The target was the molybdenum cofactor biosynthesis protein from Actinomycetes.

Target sequence: MAEKTDTTDLLGRDASHELDDVNEPDDAFLFASEKEQSVQAPRRALVVIVTDHPDDTAQDTSRLAGELLAEADFTVDGAVIVRSKKSKIRQAIETGVVGGVDLVLTIGGTGVGPRDKTPEATRAVLDQMVPGVAQALRSSGQACGAVDACTSRGISGVSGSTVIVNVASSRAAVRDGMATLTPLVHYLVDQLQKSSV

Starting nanobody sequence: DVQLVESGGGLVQPGGSLRLSCAASGFISSIPGMSWFRQAPGKEREFIGAIDWESGKTYYADSEKGRFTISRDNSKNTLYLQMNSLRPEDTAVYYCAASRLYILFLPGYYDYWGQGTLVTVSS

Predicted starting complex, target first:
């Protein structure tokens, strides 16, 4: 007998926020909620960097992702670096899910190379696919010239109460992707947290 | 299960040096890295840095000014923190921590913590 609740409600969530000096109202039209002030505690995120070469580039990427997440009202629980091995990537993602973070953001391992395993590891964890987020990342990456973003095999979805999003590893893909994905993740987390209909 | 035991703390004068050790034992084959934290009186636990056990690559908090060096000895399963040019502001309990993942910014998914070793920097 299944007791899963599929329905979410939108009660109590009416705000969104502008991350910068946006002159155009179109960003507000793309999302269901208005800009949210800092009335609520920031949501929690874990950053997972997938690389076989943990060097200064990985630390710079982690720092950039952490800064962009903080600007988007996430509290970053941590940033971890894992080798590009399906089991290790899956373990890192599952640790975030069990740890109850609202977002697991993976960076890297989304190309067509023989070591690129992030989408496959992620698929093993997801309860539901939410392909629109990954599609938005590819579309936005194309507009900003992030080639690895537009060719990314990355996926997006939900496991339990956690949103999981794969992002390609270039600075352009990370910078552009964070602006695109963070309001979408806030919306999905709102839906996951609804306890009434 | 993993156990972590820190040692090497004590009283030191300003400008002095200490080397802290963290001996790891138990089921350690699945631990890809270890980290150092500290907690000054009345403050939150603060990330100092971490090391990737396999590669030896180290990561330090942005607030760290290069006075501290993390290293490890694979044969002894021991993590080290070399602290130089110590200042009274470095007075804190120093912790080592381990998880199945490396953490670069804040306390998060560290599964295992030592009991801590006190460092007091005072003239």
């Amino acid at each position: 007998m299944a007791e899963k609740t599929d329905t979410t409600d939108l009660l109590g969530r009416d705000a969104s926020h502008e991350l910068d000096d946006v002159n155009e109202p179109d960003d507000a039209f793309l999302f269901a909620s208005e800009k949210e002030q800092s009335v609520q505690a920031p949501r929690r995120a874990l950053v997972v960097i997938v690389t076989d070469h943990p060097d200064d580039t990985a630390q710079d990427t982690s720092r950039l992702a952490g800064e962009l997440l903080a600007e988007a009202d996430f509290t970053v629980d941590g940033a971890v670096i894992v080798r590009s091995k399906k089991s290790k990537i899956r373990q890192a993602i599952e640790t975030g899910v069990v740890g109850g973070v609202d977002l697991v953001l993976t960076i890297g391992g989304t190309g067509v190379g023989p070591r690129d395993k992030t989408p496959e590891a992620t698929r093993a964890v997801l309860d539901q696919m939410v392909p629109g987020v990954a599609q938005a990342l590819r579309s936005s990456g194309q507009a900003c010239g992030a080639v690895d973003a537009c060719t990314s095999r990355g996926i997006s979805g939900v496991s339990g109460s956690t949103v999981i999003v794969n992002v390609a590893s270039s600075r352009a893909a990370v910078r552009d992707g964070m602006a695109t994905l963070t309001p979408l993740v806030h919306y999905l987390v709102d839906q996951l947290q609804k306890s009434s209909v | 299960d993993v156990q972590l035991v820190e040692s090497g703390g004590g009283l030191v004068q300003p400008g002095g040096s200490l080397r802290l050790s963290c001996a790891a034992s138990g089921f350690i084959s699945s631990i890809p890295g270890m980290s150092w934290f500290r907690q000054a009186p009345g403050k939150e636990r603060e990330f100092i840095g971490a090391i990737d056990w396999e590669s030896g690559k180290t990561y330090y908090a942005d607030s760290e000014k290069g006075r501290f060096t993390i290293s490890r000895d694979n044969s002894k399963n021991t993590l080290y923190l070399q602290m130089n040019s110590l200042r009274p502001e470095d007075t804190a309990v120093y912790y080592c921590a381990a998880s199945r993942l490396y953490i670069l910014f804040l306390p998060g998914y560290y599964d295992y913590w030592g009991q801590g070793t006190l460092v007091t920097v005072s003239s």

All structures and effects on binding described here were computed, not measured.

## Step 1: Y59R, R100N, I103R

Y59R in the binder's CDR2, with R100N and I103R in CDR3, was predicted to destabilize the complex. In the starting design, Y59 had rested against target Q59 and I81, and I103 against target V80, while R100 had only grazed target Q91. The variant could not be placed reliably. Arginine may have been a poor partner for the nonpolar strand residues, but no change was tested alone. The starting design remained the template.

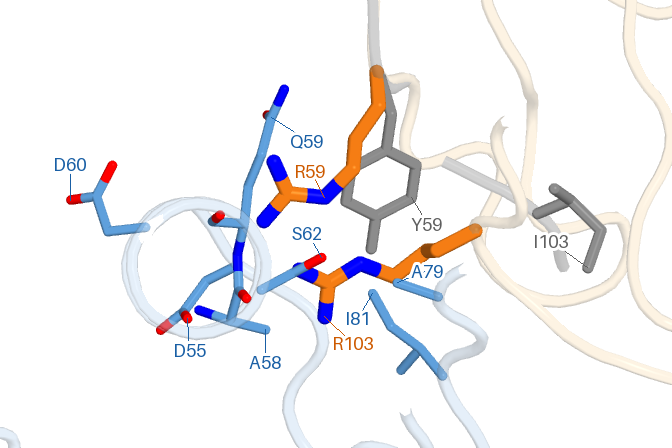
Y59R and I103R near target Q59, A79 and I81, with old side chains in gray, new ones in orange and target residues in blue. Each close-up shows one of several predicted models, with close polar atoms joined by dashes; the text follows the consensus of the predictions, so the two can differ.

## Step 2: P32D, D52W, L104A

With P32D, D52W and L104A, computed binding went up sharply. In CDR1, where proline had made no lasting contact, D32 formed salt bridges with target R83 and K88. W52 replaced a salt bridge to target R83 with packing against P54, I81 and R83. A104 lost the leucine's contact with target I81 and its backbone hydrogen bond to A79.

The binder shifted, moving Y102 onto target V80 and A92 and pairing K65, in place of K57, with target D56. The new charge pairs plausibly helped, although the contributions could not be separated. This variant became the template.

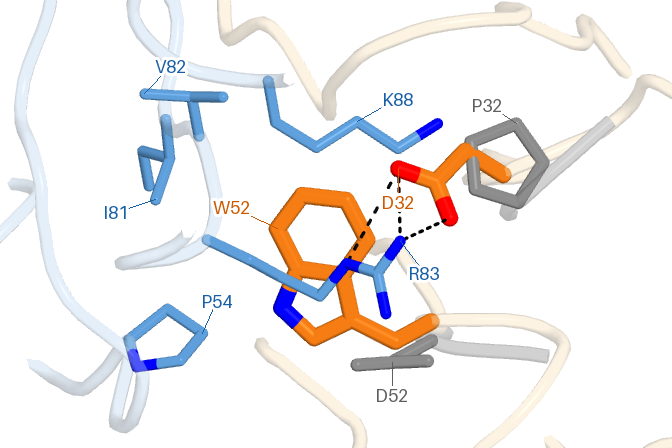
D52W and P32D with target P54, I81, R83 and K88.

## Step 3: K57S, R100E, F105G

After K57S, R100E and F105G, the modelled interface deteriorated. F105 had lain against target Q59, S62 and I81 and bonded to the backbone of A79, whereas glycine held no stable contact. E100 gained a backbone hydrogen bond to target K88, and S57 merely brushed target P54. As the binder moved, Y59 and K65 also lost contacts. The gains apparently did not make up for these losses, and the template was kept.

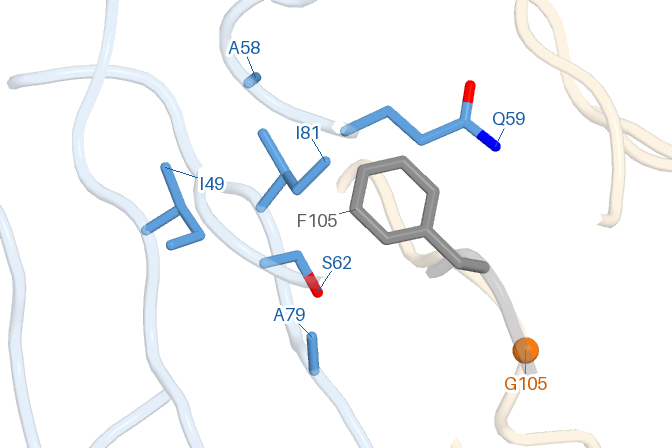
F105G with target Q59, S62, A79 and I81.

## Step 4: Y59R, I103R, A104W

Y59R, I103R and A104W together were predicted to destabilize the complex severely, and were dropped. In the template, Y59 contacted target P54 and D55, I103 met target I81 through packing and a backbone hydrogen bond, and A104 lightly touched target A79 and V80. No dependable pose emerged for the variant. Added positive charge or the bulk of tryptophan may have disrupted the fit along the target strand.

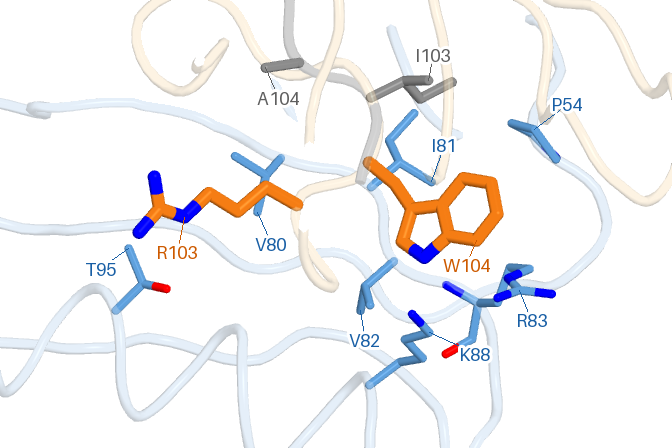
I103R and A104W with target V80, I81, V82 and R83.

## Step 5: W52S, S99G, F105G

When W52S, S99G and F105G were combined, computed binding went down steeply. The changes removed the aromatic rings of W52 and F105, both of which had covered target I81 and nearby residues. S99 had made no persistent contact. Lost packing and a more flexible CDR3 were possible causes, but the variant's position was too uncertain to tell. The template stayed as it was.

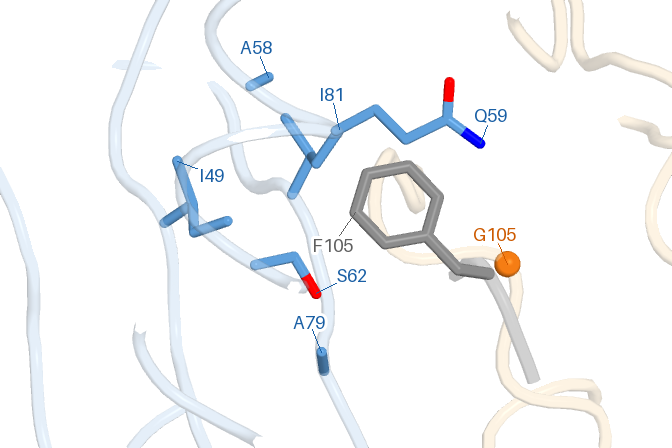
F105G beside target Q59, S62 and I81.

## Step 6: Y102I, A104F, F105T

The CDR3 changes Y102I, A104F and F105T made the modelled interface deteriorate. I102 bonded to the backbone of target I81 but lacked the tyrosine's packing against V80, V82 and A92. F104 took over part of the surface that F105 had covered, meeting target S62, A79 and I81, while T105 contacted target G78 and A79. In the shifted pose, the salt bridges from D32 to target R83 and from K65 to target D56 disappeared. The mixed gains and losses pointed to no single cause, and the changes were not kept.

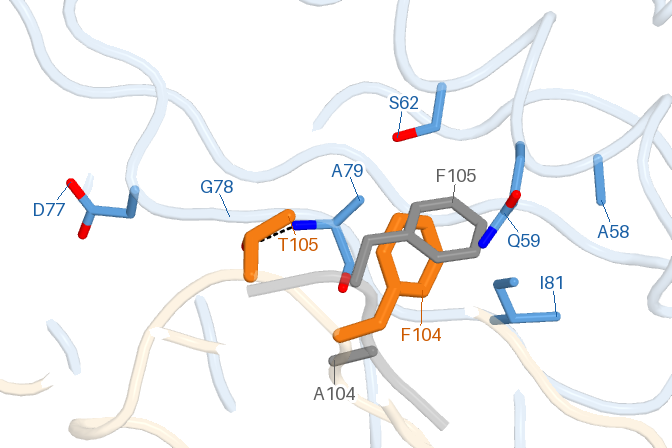
F105T and A104F with target S62, G78, A79 and I81.

## Step 7: K57S, F105G, L106R

K57S, F105G and L106R were predicted to stabilize the complex greatly. Whereas L106 had scarcely reached target G78, R106 engaged target D77 through a salt bridge, packing and a backbone hydrogen bond, despite the like charge of target R44 nearby. G105 gave up the phenylalanine's contacts and, like S57, touched the target only lightly.

The binder settled differently, with L101 against target V80 and A92 and Y102 hydrogen-bonded to target Q59. Because K57S and F105G had also appeared in the unfavorable step 3, L106R was the likeliest source of the gain. All three changes entered the template.

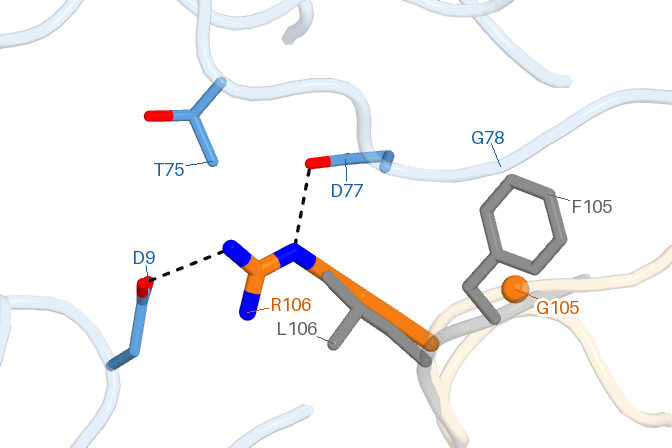
L106R and F105G with target T75, D77 and G78.

## Step 8: I103E, R106S, G108P

With I103E, R106S and G108P, the modelled interface deteriorated badly, and the template was retained. No credible placement was found for the variant. Glutamate introduced a charge where I103 had met the nonpolar target V80, and serine could not reproduce the salt bridge from R106 to target D77. G108 had no regular contact, although proline there could have constrained the loop. Any of these might have contributed.

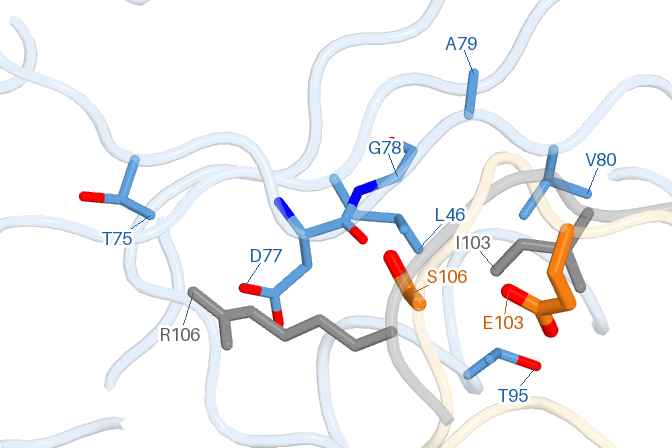
R106S and I103E with target D77, G78 and V80.

## Step 9: S55T, R106K, Y109F

S55T, R106K and Y109F left computed binding about the same. Lysine preserved the arginine's interactions with target D77, suggesting that either long, basic side chain suited the site. F109 still lay against target L46, D77 and T95 but lost the tyrosine's hydrogen bond to D77. T55 remained peripheral, and a shift in pose gave R100 a backbone hydrogen bond to target K88. The template was not replaced.

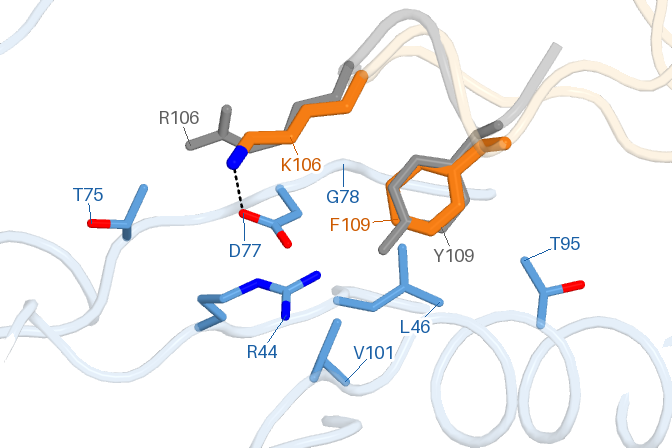
R106K and Y109F with target R44, L46, D77 and T95.

## Step 10: S57T, L101M, Y109H

S57T, L101M and Y109H were predicted to destabilize the complex strongly. M101 kept contact with target Q91 but not with V80 or A92. H109 reached target V80 and the backbone of D77, leaving the L46 and T95 surface that tyrosine had covered. T57 gained packing against target P54, while the altered pose separated Y102 from target Q59 and I81. Poorer nonpolar contact across CDR3 probably outweighed the gains elsewhere, and the changes were discarded.

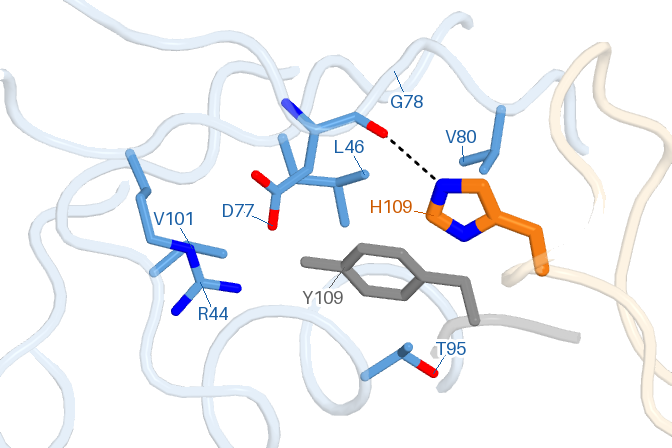
Y109H with target L46, D77, V80 and T95.

## Step 11: R106L

On its own, the reversion R106L sent computed binding down sharply. Leucine still sat against target D77 and G78, but the salt bridge and backbone hydrogen bond to D77 were gone, and the binder shifted. This isolated the importance of position 106 and implied that packing alone could not replace a positive charge facing the aspartate. R106 stayed in the template.

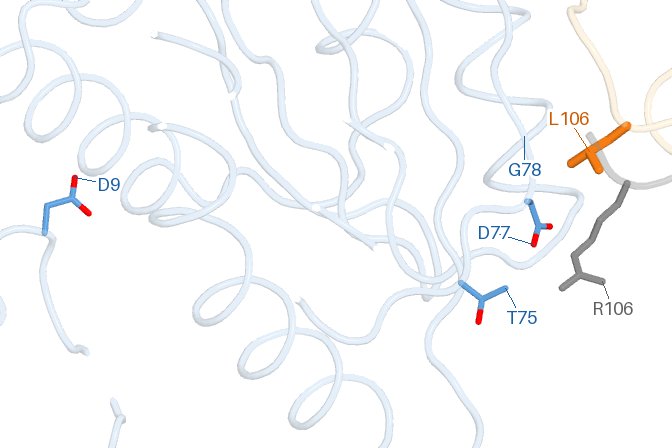
R106L with target T75, D77 and G78.

## Step 12: W52D

With W52D, which restored the starting residue, the modelled interface improved. The tryptophan's packing against target P54 and I81 gave way to a salt bridge with R83. Elsewhere in CDR2, hydrogen bonds formed from S57, T58 and Y59 to target P54, Q59 and S62, respectively, although Y102 in CDR3 lost its bond to target Q59. A small acid seemed to complement the arginine while letting the loop fit more closely. The change was carried into the template.

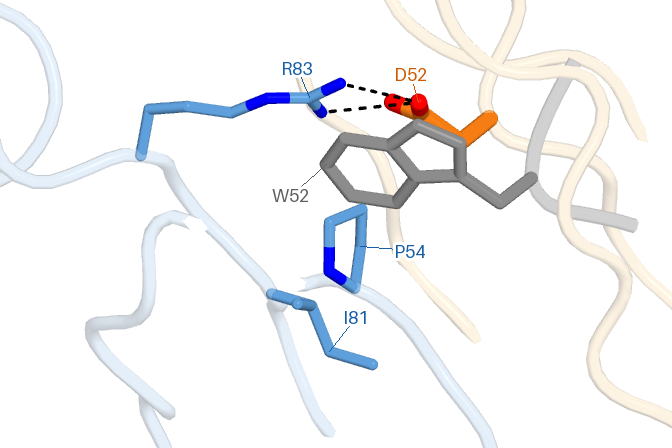
W52D with target P54, I81 and R83.

## Step 13: D52S, E54D, S55D

After D52S, E54D and S55D, computed binding was essentially unchanged. S52 lost the salt bridge to target R83, but binder D54 maintained the one made by glutamate, and binder D55 added its own. The acidic partners of this arginine could apparently be redistributed within CDR2. The existing template was kept.

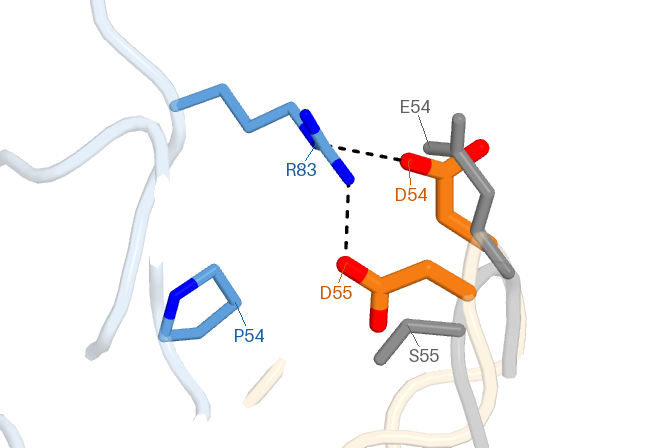
S55D and E54D with target P54 and R83.

## Step 14: L101D

The single change L101D was predicted to destabilize the complex severely and was not adopted. Leucine had nestled among target V80, Q91, A92 and T95, between a strand and a helix. With aspartate, the binder had no well-defined position. A short, charged side chain would probably both underfill this site and pay a high cost for shedding water.

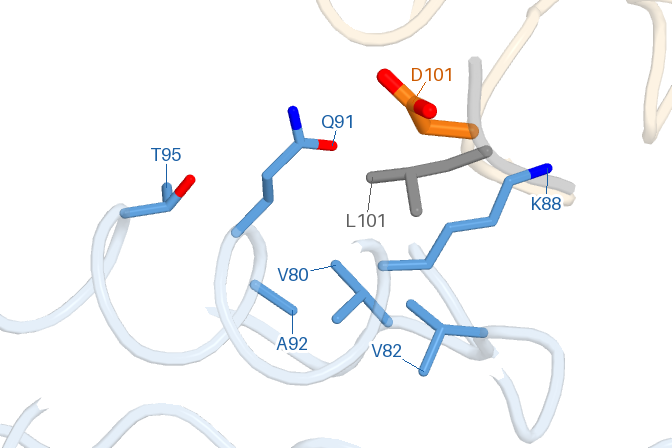
L101D with target V80, Q91, A92 and T95.

## Step 15: D32E, Y59T, R106K

When D32E, Y59T and R106K were introduced, computed binding went down. E32 and K106 conserved the salt bridges to target K88 and D77, respectively. T59, however, offered only a hydrogen bond to target Q59, where tyrosine had spread across Q59, S62, R63 and I81 and bonded to S62. Binder Y60 also lost its backbone hydrogen bond to target R63. Removal of the ring was the most plausible cause, though it was not isolated. The template stood.

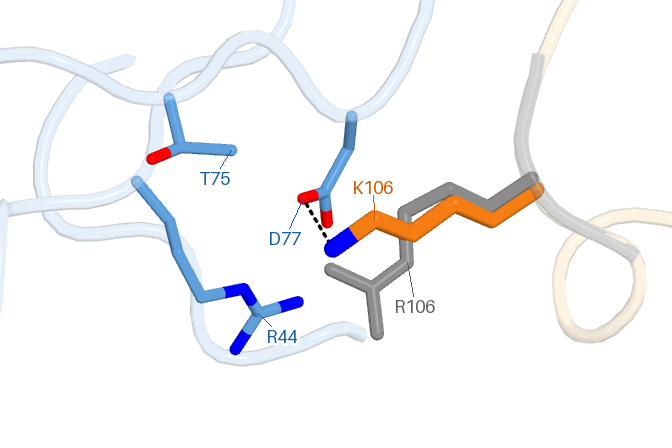
R106K with target R44, T75 and D77.

## Step 16: Y102Q

Y102Q caused the modelled interface to deteriorate. Glutamine retained the backbone hydrogen bond with target I81 but not the ring's packing against P54 and I81. Binder Y59 also lost its contact with target I81 and its hydrogen bond to S62, suggesting that Y102 helped to position CDR2. Tyrosine was retained.

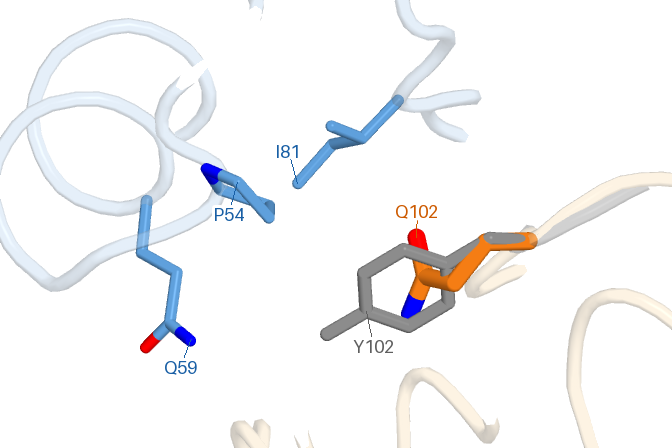
Y102Q with target P54, Q59 and I81.

## Step 17: D52V

With D52V, computed binding went down steeply, and the change was rejected. Valine lost the salt bridge to target R83 and found no lasting contact, while Y59, R100 and L101 also lost interactions. The drop may have been large because nothing compensated: tryptophan here had supplied packing, and serine in step 13 had come with a new acid nearby.

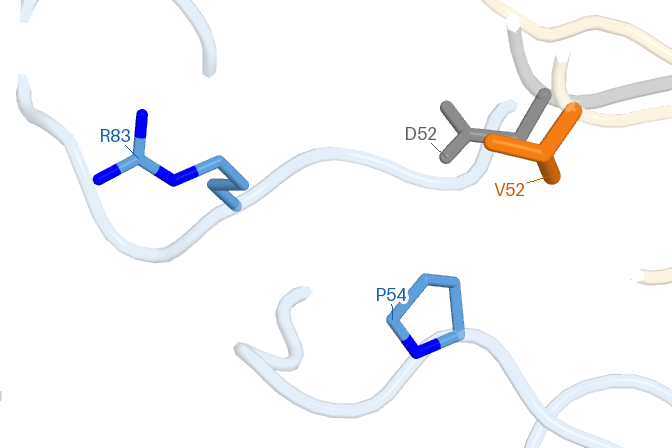
D52V with target P54 and R83.

## The best design and the target's preferences

The best design was the template from step 12. It differed from the start by P32D, K57S, L104A, F105G and L106R, and its computed binding was far higher.

Final sequence: DVQLVESGGGLVQPGGSLRLSCAASGFISSIDGMSWFRQAPGKEREFIGAIDWESGSTYYADSEKGRFTISRDNSKNTLYLQMNSLRPEDTAVYYCAASRLYIAGRPGYYDYWGQGTLVTVSS

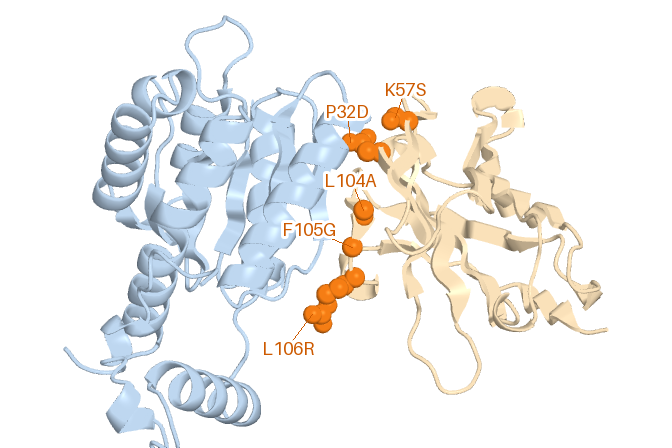
The whole final complex, with the target in pale blue, the binder in pale orange and side chains that differ from the start as orange spheres.

The predictions favored a CDR3 lying along the target from D77 to I81, held by backbone hydrogen bonds from binder positions 102, 104 and 106. Leucine suited position 101, between the target's strand and helix, and tyrosine suited 102, against target P54 and I81. Less direct evidence, from combined changes, supported isoleucine at 103, tyrosine at 59, and tyrosine or phenylalanine at 109. Small residues at 104 and 105 served well alongside a basic residue at 106.

Around this core, the models favored complementary charges: arginine or lysine at binder position 106 for target D77, an acid at 32 for target K88, and acids at 52 and 54, or at 54 and 55, for target R83. Binder D62 paired with target R63 but was never varied. The predictions argued against charge at 101 and probably 103, loss of the rings at 59 and 102, and nonpolar replacements for the salt-bridging residues at 52 and 106.